The target was glyceraldehyde-3-phosphate dehydrogenase (phosphorylating) from Rhabditida, possibly a single domain of it.

Target sequence: MSKPKVGINGFGRIGRLVLRAAVEKDTVEVVAVNDPFINIDYMVYMFKYDSTHGRFKGDVHAEGGKLVVSTPGKATHHITVHNSKDPSEIAWSADGAEYVVESTGVFTTVEKASAHLKGGAKKVIISAPSADAPMFVMGVNEDKYDGANNHVISNASCTTNCLAPLAKVIHFYSRC

Starting minibinder sequence: GRESAVEREARAAFRNFKQRFGNLMKNRGKMSEEEFERRLRDLFAMIDRIPDEDEEVGERFYKLMNDDPEFKRQLKRLR

Predicted complex (target, then binder):
Amino acid sequence: MSKPKVGINGFGRIGRLVLRAAVEKDTVEVVAVNDPFINIDYMVYMFKYDSTHGRFKGDVHAEGGKLVVSTPGKATHHITVHNSKDPSEIAWSADGAEYVVESTGVFTTVEKASAHLKGGAKKVIISAPSADAPMFVMGVNEDKYDGANNHVISNASCTTNCLAPLAKVIHFYSRC
Amino acid sequence: GRESAVEREARAAFRNFKQRFGNLMKNRGKMSEEEFERRLRDLFAMIDRIPDEDEEVGERFYKLMNDDPEFKRQLKRLR
Repeated sequence: MSKPKVGINGFGRIGRLVLRAAVEKDTVEVVAVNDPFINIDYMVYMFKYDSTHGRFKGDVHAEGGKLVVSTPGKATHHITVHNSKDPSEIAWSADGAEYVVESTGVFTTVEKASAHLKGGAKKVIISAPSADAPMFVMGVNEDKYDGANNHVISNASCTTNCLAPLAKVIHFYSRC
Repeated sequence: GRESAVEREARAAFRNFKQRFGNLMKNRGKMSEEEFERRLRDLFAMIDRIPDEDEEVGERFYKLMNDDPEFKRQLKRLR
């Protein structure tokens, strides 16, 4: 079975946490990242020299407009970089991203986060509390998830433990 | 107004960051690589704190950083 393909919106502290966890655990394939303000060259150094999570122990570099990230013994992620300010203009489907993690803290309502669906994302996971998106926490209420009607959800957290729950959330929702 | 205050604060923060980054790069040869990387991580923590305190200031800070040719040249020297 292929790994779920994920896009990440935002390359601040939370987006870098999501990417780091994804490449270290290698349970999803990160295919795209968007940040309107941080270009690819700065992404390399911000990720490599991350003050919150320490020096990244794998390899990170820019090649051919892609962020290339790996950890020892794990698959290499070739990540298309977008620099769009408008989430509706991010062509997630062109990169094959089916799940988008909304990590900016700006698009935290269903209406705002749904802009990613216009770019071809099939599910959007807000990595923060949301005023109106259904909130699902693995081990608490995942049984209330309705895949036919829940296309924008919140995982309730913008903290350091996001990817283990995120991978479980993506796996759970891909079976529904 | 508010936009003008954001620009002033972002420009001041970027000047401070750029000066500290330049000084760190100038002195790289006078410290171990481990110490240099520690100081570099501390300096990049500014990049995270600015948007934590004021999102608009953070956005303008990143724009100033992206548009500054001198900083771009210095950043290439980190390779």

All structures and effects on binding were computed predictions, and none was measured.

In the first step, Y62F and L75F together appeared to improve predicted binding. Binder residue 62, in helix 3, lost its hydroxyl but still lay against the target's Phe37 and Ile38. In helix 4, Phe75 kept the leucine's contacts with target Tyr42 and Tyr45 and also reached Asp41. Aromatic rings plausibly suited these largely nonpolar patches, although the contribution of each mutation could not be separated. The variant became the current lead.

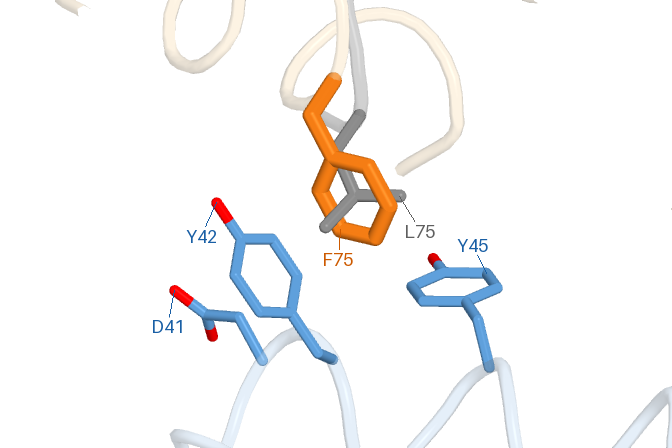
L75F beside target Asp41, Tyr42 and Tyr45, with the old side chain in gray, the new one in orange and the target's residues in blue. Throughout, dashed lines are the polar contacts of just the one model drawn; some don't hold up in repeat predictions, and the text doesn't count them.

When E59Q was applied, binding was predicted to stay flat. The binder's Glu59, in helix 3, had rested on target Phe37 and formed a salt bridge with Lys85. Glutamine, similar in size but uncharged, kept only the Phe37 contact, suggesting that the salt bridge was dispensable. The current lead was retained.

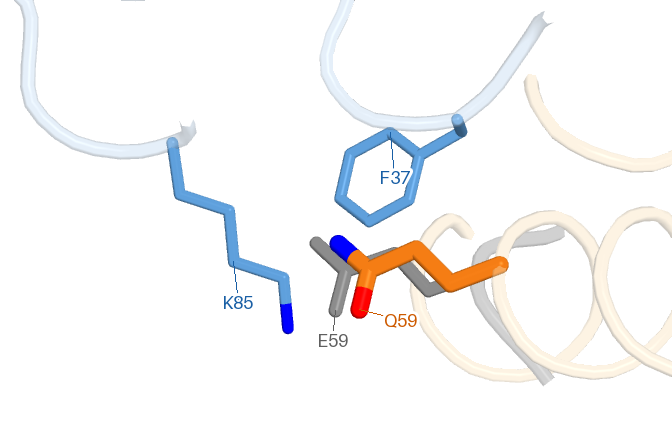
E59Q with target Phe37 and Lys85.

The predicted affinity of the E37R and E59S variant sank far below that of the current lead, and no reliable complex emerged. The binder's Glu37, in helix 2, had touched target Tyr49 and paired with Arg55, so an arginine there might have been repelled. Serine at binder position 59 also offered less surface to target Phe37. Neither mutation was kept.

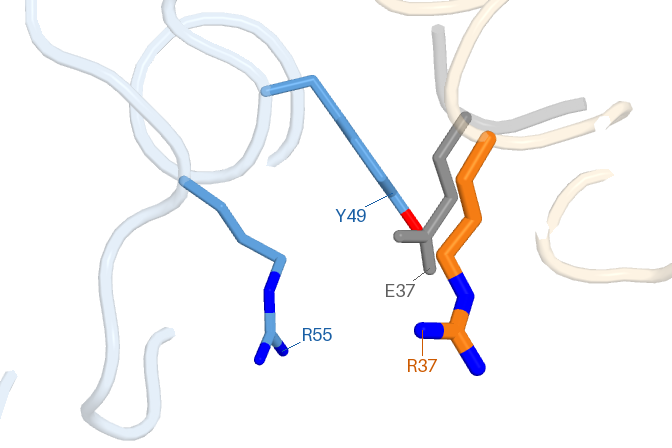
E37R with target Tyr49 and Arg55.

The R41M change helped binding in the prediction. The binder's Arg41, in helix 2, had contacted target Tyr49 and Ser51, and methionine extended this footprint to Gly54 and Arg55. A flexible, uncharged side chain could presumably settle along this loop without bringing a positive charge near the target's arginine. This variant became the current lead.

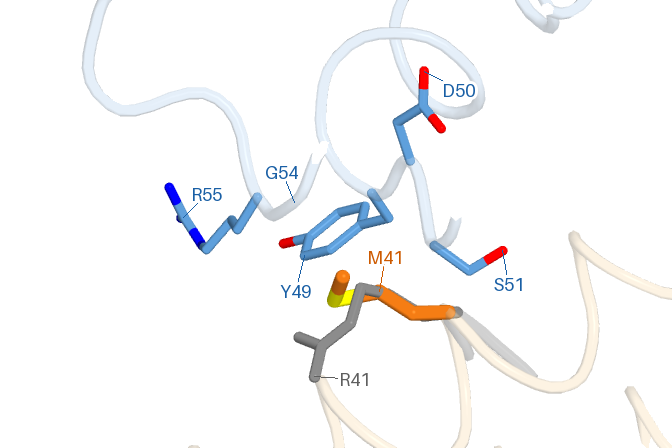
R41M with target Tyr49, Asp50, Ser51, Gly54 and Arg55.

E55Y combined with F75M appeared to impair modelled binding. The binder's Glu55, in helix 3, had only grazed target Val106, whereas tyrosine lay against both Val106 and Phe37. Binder Met75 stayed on target Tyr42 and Tyr45 and gained a backbone hydrogen bond involving Tyr45, while binder Ile47 replaced Phe62 against target Met46. The added contacts did not explain the decline, though losing the ring at position 75 may have mattered. The pair was dropped.

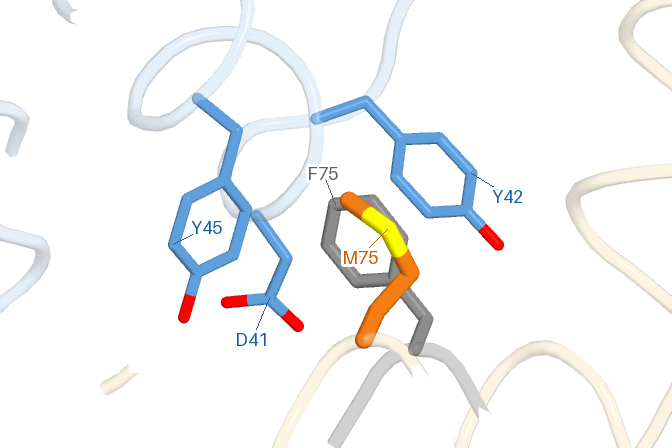
F75M with target Asp41, Tyr42 and Tyr45.

With L40A and N66D applied, binding was expected to fall sharply. Alanine at binder position 40, in helix 2, still touched target Tyr49, but had less nonpolar surface to offer. In helix 3, the binder's Asn66 had hydrogen-bonded to target Asn39 and the backbone of Phe37. Aspartate kept the Asn39 bond and gained a backbone hydrogen bond involving Tyr42, but lost the bond to Phe37, perhaps because a carboxylate cannot donate a hydrogen. The current lead stood.

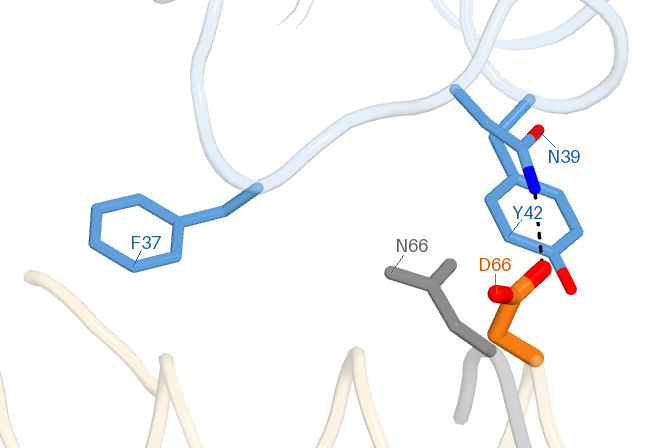
N66D with target Phe37, Asn39 and Tyr42.

The F75D and R79K variant's computed affinity dropped far below that of the current lead, with no dependable binding arrangement. Aspartate replaced the binder ring that had covered target Tyr42 and Tyr45, and would have brought a negative charge near Asp41. The binder's terminal Arg79 had formed a salt bridge with that same Asp41, and lysine preserved its charge. F75D was thus the likelier cause on chemical grounds, but both mutations were discarded.

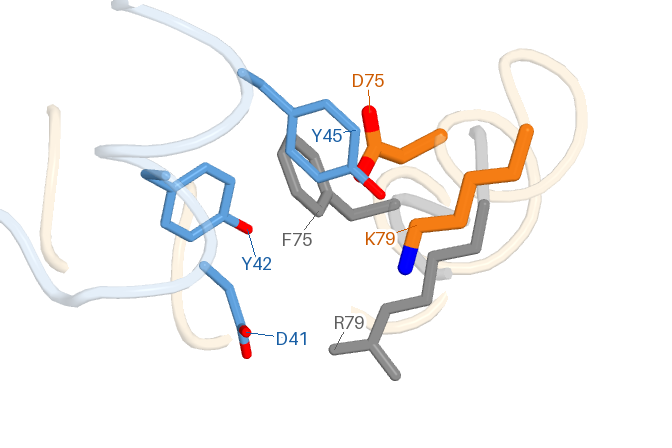
F75D and R79K with target Asp41, Tyr42 and Tyr45.

The E37D change was neutral for predicted binding. Although shorter, the binder's aspartate still contacted target Tyr49 and kept the salt bridge with Arg55. Charge therefore seemed to matter more than length at this position. The current lead kept its glutamate.

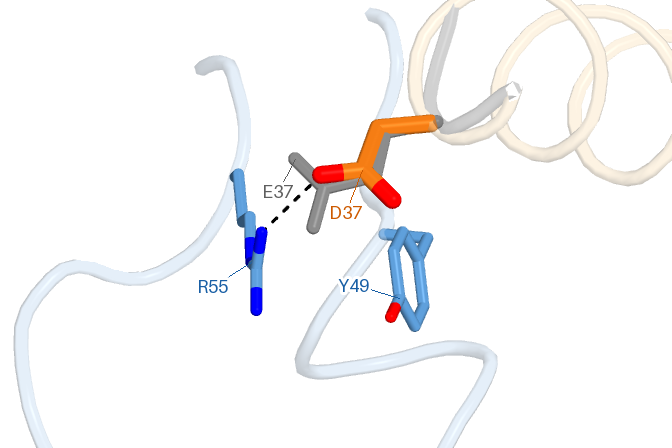
E37D with target Tyr49 and Arg55.

D52S together with E59I appeared to weaken binding in the model. The binder's Asp52, in helix 2, had formed a salt bridge with target Arg13, which serine only brushed. Isoleucine at binder position 59 maintained the contact with target Phe37. The lost charge pair was the most evident explanation, although a cost from the branched isoleucine could not be excluded. Neither was carried forward.

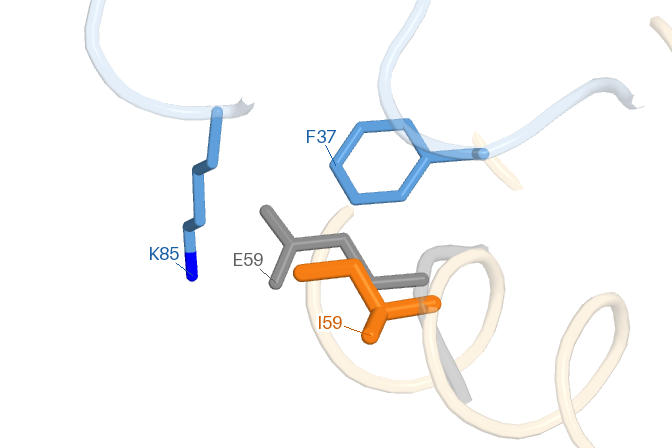
E59I with target Phe37 and Lys85.

When F44A and E59Q were applied, predicted binding went up. The binder's Phe44, in helix 2, had lain against target Tyr45 and Tyr49. Alanine gave up Tyr49 but kept Tyr45, with a new backbone hydrogen bond. Binder Leu40 and Ile47 now also met Tyr45, Leu40 through a backbone hydrogen bond as well, while Gln59 stayed on target Phe37. Since E59Q alone had been neutral in an earlier lead, the gain probably came from removing the bulky ring, which may have let Tyr45 nestle against helix 2. Both mutations entered the current lead.

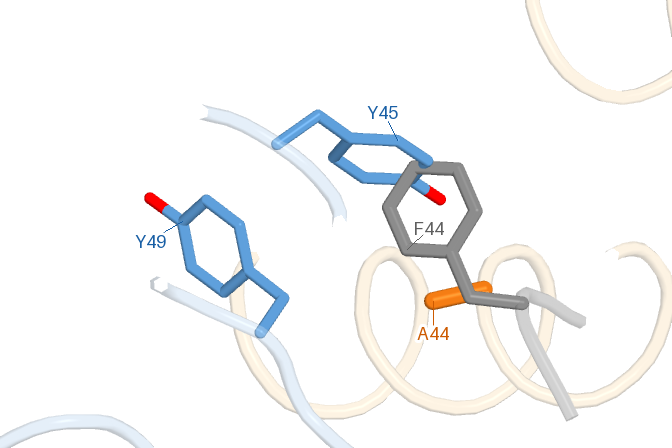
F44A with target Tyr45 and Tyr49.

The E34D variant's predicted affinity stayed about level with that of the current lead. Neither acid at this position in the binder's helix 2 made a lasting contact with the target, so shortening the side chain presumably changed little. The mutation was not adopted.

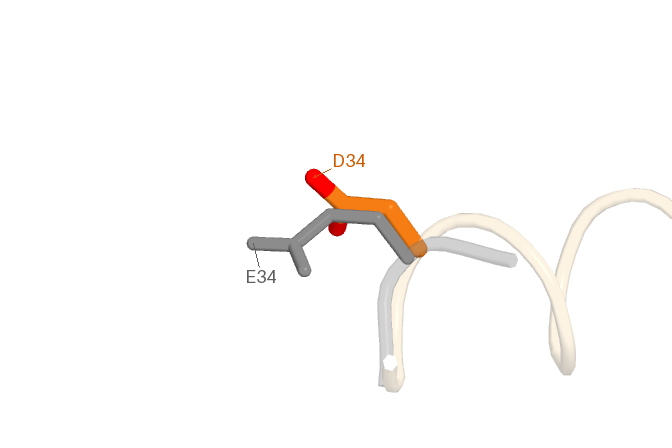
E34D, with no target residue near enough to be drawn.

The L40E and E55V changes hurt modelled binding severely. Binder Glu40 retained the leucine's contacts with target Tyr45 and Tyr49 and even added a hydrogen bond to Tyr45, while Val55 lost the faint contact with target Val106. However, binder Ala44 lost its backbone hydrogen bond with Tyr45, and binder Leu78 lost contact with that tyrosine. Placing a charge against the aromatic rings may have cost more than the new bond returned. The current lead was unchanged.

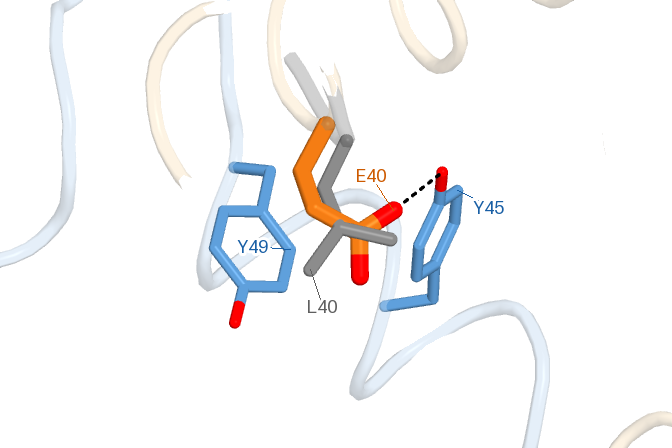
L40E with target Tyr45 and Tyr49.

D48W with Q59M appeared to impair predicted binding greatly, and the binder could not be placed with confidence. Its Asp48, in helix 2, had lain against target Arg13 and formed a salt bridge with Arg16, despite the nearby like charge of Asp50. Tryptophan removed the charge and may have crowded the site. The effect of binder Met59, where glutamine had touched target Phe37, could not be distinguished. Both were set aside.

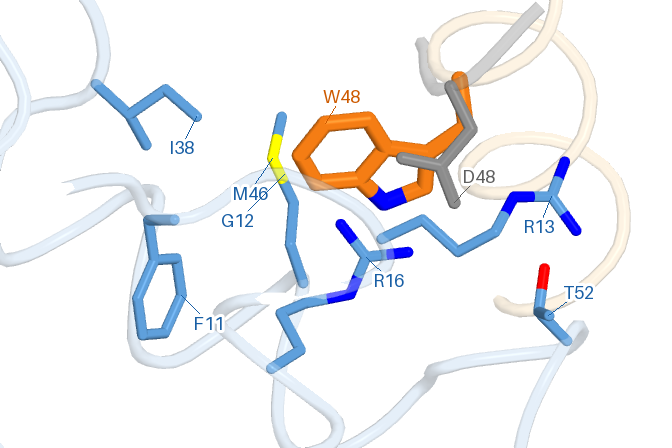
D48W among target Phe11, Gly12, Arg13, Arg16, Ile38, Met46 and Thr52.

Once D52V and Q59V were applied, expected binding fell steeply, and the predicted complex was again uncertain. Valine could not reproduce the salt bridge between binder Asp52 and target Arg13, and at binder position 59 it offered a shorter reach toward target Phe37. Its branching also tends to disfavor helices, so either replacement could have contributed. The current lead remained in place.

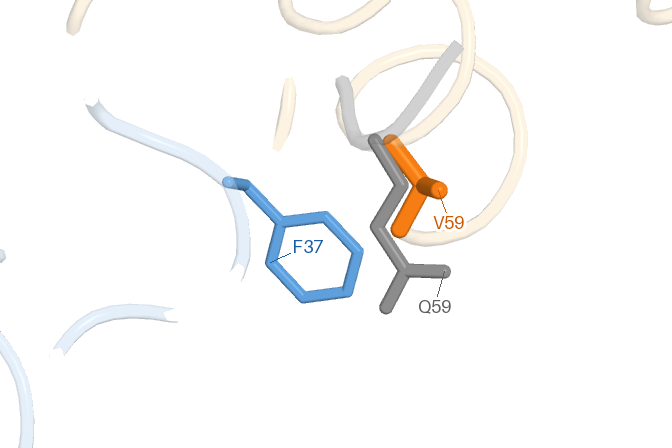
Q59V near target Phe37, with the variant laid onto the earlier design's pose.

The E37W and L78G variant's predicted affinity lay far below that of the current lead, and no trustworthy placement was found. Tryptophan removed the binder's acidic partner for target Arg55. Glycine, in the binder's terminal loop, removed the leucine side chain that had rested on target Tyr45. Either loss might have been responsible, and the variant was rejected.

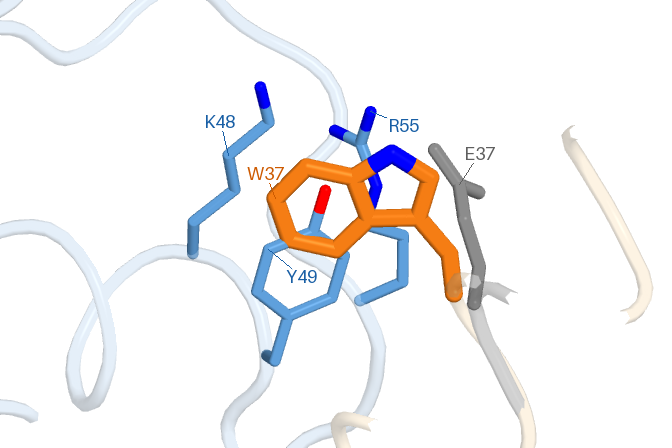
E37W near target Lys48, Tyr49 and Arg55, with the variant laid onto the earlier design's pose.

The D48E and F75T changes greatly hurt computed binding, leaving the binder's position unresolved. Glutamate kept the charge of binder residue 48, though its extra length may have fitted poorly beside target Arg13 and Arg16. Threonine at binder position 75 was probably too small and polar to replace a ring spanning target Asp41, Tyr42 and Tyr45. The result did not show whether glutamate alone would be tolerated, and neither mutation was retained.

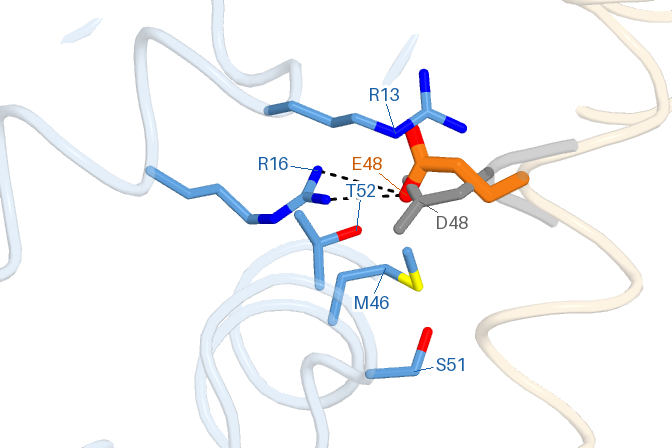
D48E with target Arg13, Arg16, Met46, Ser51 and Thr52.

F75D paired with L78V appeared to cause a large loss of predicted binding, without a credible model of the complex. The binder's Phe75 and Leu78 had both leaned on target Tyr45, and the mutations made one charged and the other shorter. F75D had now fared very poorly with different partners, strengthening the inference that this site disfavored an acid. The current lead was kept.

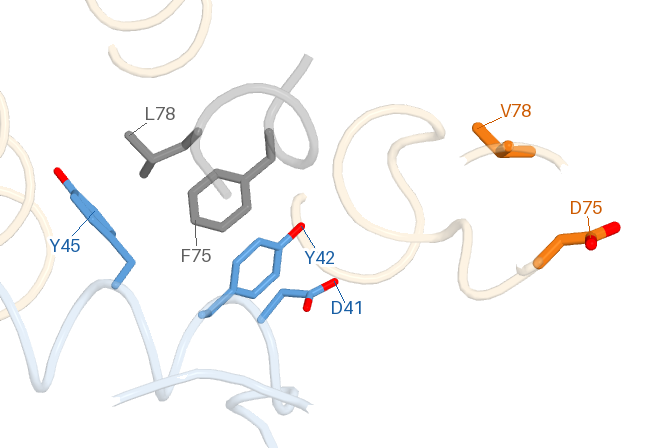
F75D and L78V near target Asp41, Tyr42 and Tyr45, with the variant laid onto the earlier design's pose.

When A45G and K63I were applied, binding was predicted to rise. Binder residue 45, in helix 2, only skimmed target Ser51 as either alanine or glycine. In helix 3, the binder's Lys63 had made no persistent contact, whereas isoleucine reached target Phe37. Elsewhere, binder Ile47 lost its contact with target Tyr45. The added nonpolar cover on Phe37 was a plausible source of the gain, although the mutations were not tested separately. Both were carried forward.

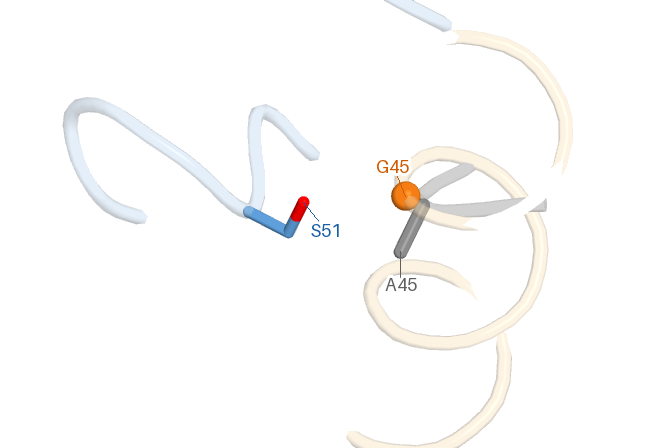
A45G with target Ser51.

This variant was the best overall, combining R41M, F44A, A45G, E59Q, Y62F, K63I and L75F. Its interface was modelled with confidence, and its predicted binding was far better than that of the starting design.

Final sequence: GRESAVEREARAAFRNFKQRFGNLMKNRGKMSEEEFERRLMDLAGMIDRIPDEDEEVGQRFFILMNDDPEFKRQFKRLR

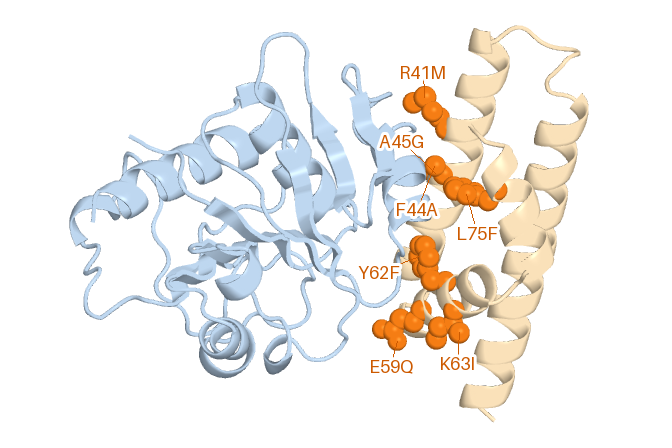
The whole final complex, with the target in pale blue, the binder in pale orange and the side chains that differ from the start as orange spheres.

Taken together, the predictions favored nonpolar cover over the target's aromatic residues. Target Tyr42 and Tyr45 were best served by phenylalanine at binder position 75, supported by binder Met65 and Phe71 on Tyr42 and Leu78 on Tyr45. In helix 2, they favored a small residue at 44 beside target Tyr45, leucine at 40 across Tyr45 and Tyr49, and methionine at 41 along the loop from Tyr49 to Arg55. Target Phe37 was covered by binder Phe62, Ile63 and Gln59, while Asn66 supplied a neutral amide for hydrogen bonds to that residue's backbone and to target Asn39.

The predictions also favored acids facing the target's arginines: glutamate or aspartate at binder position 37 for Arg55, aspartate at 48 for Arg16, and aspartate at 52 for Arg13. They argued against removing those charges, placing acids at binder positions 40, 66 or 75, shrinking residues 40, 75 or 78, and keeping a bulky ring at 44. Most of these preferences were inferred from paired mutations, so they were less certain than the predicted benefit of Met41 or the tolerance of Asp37.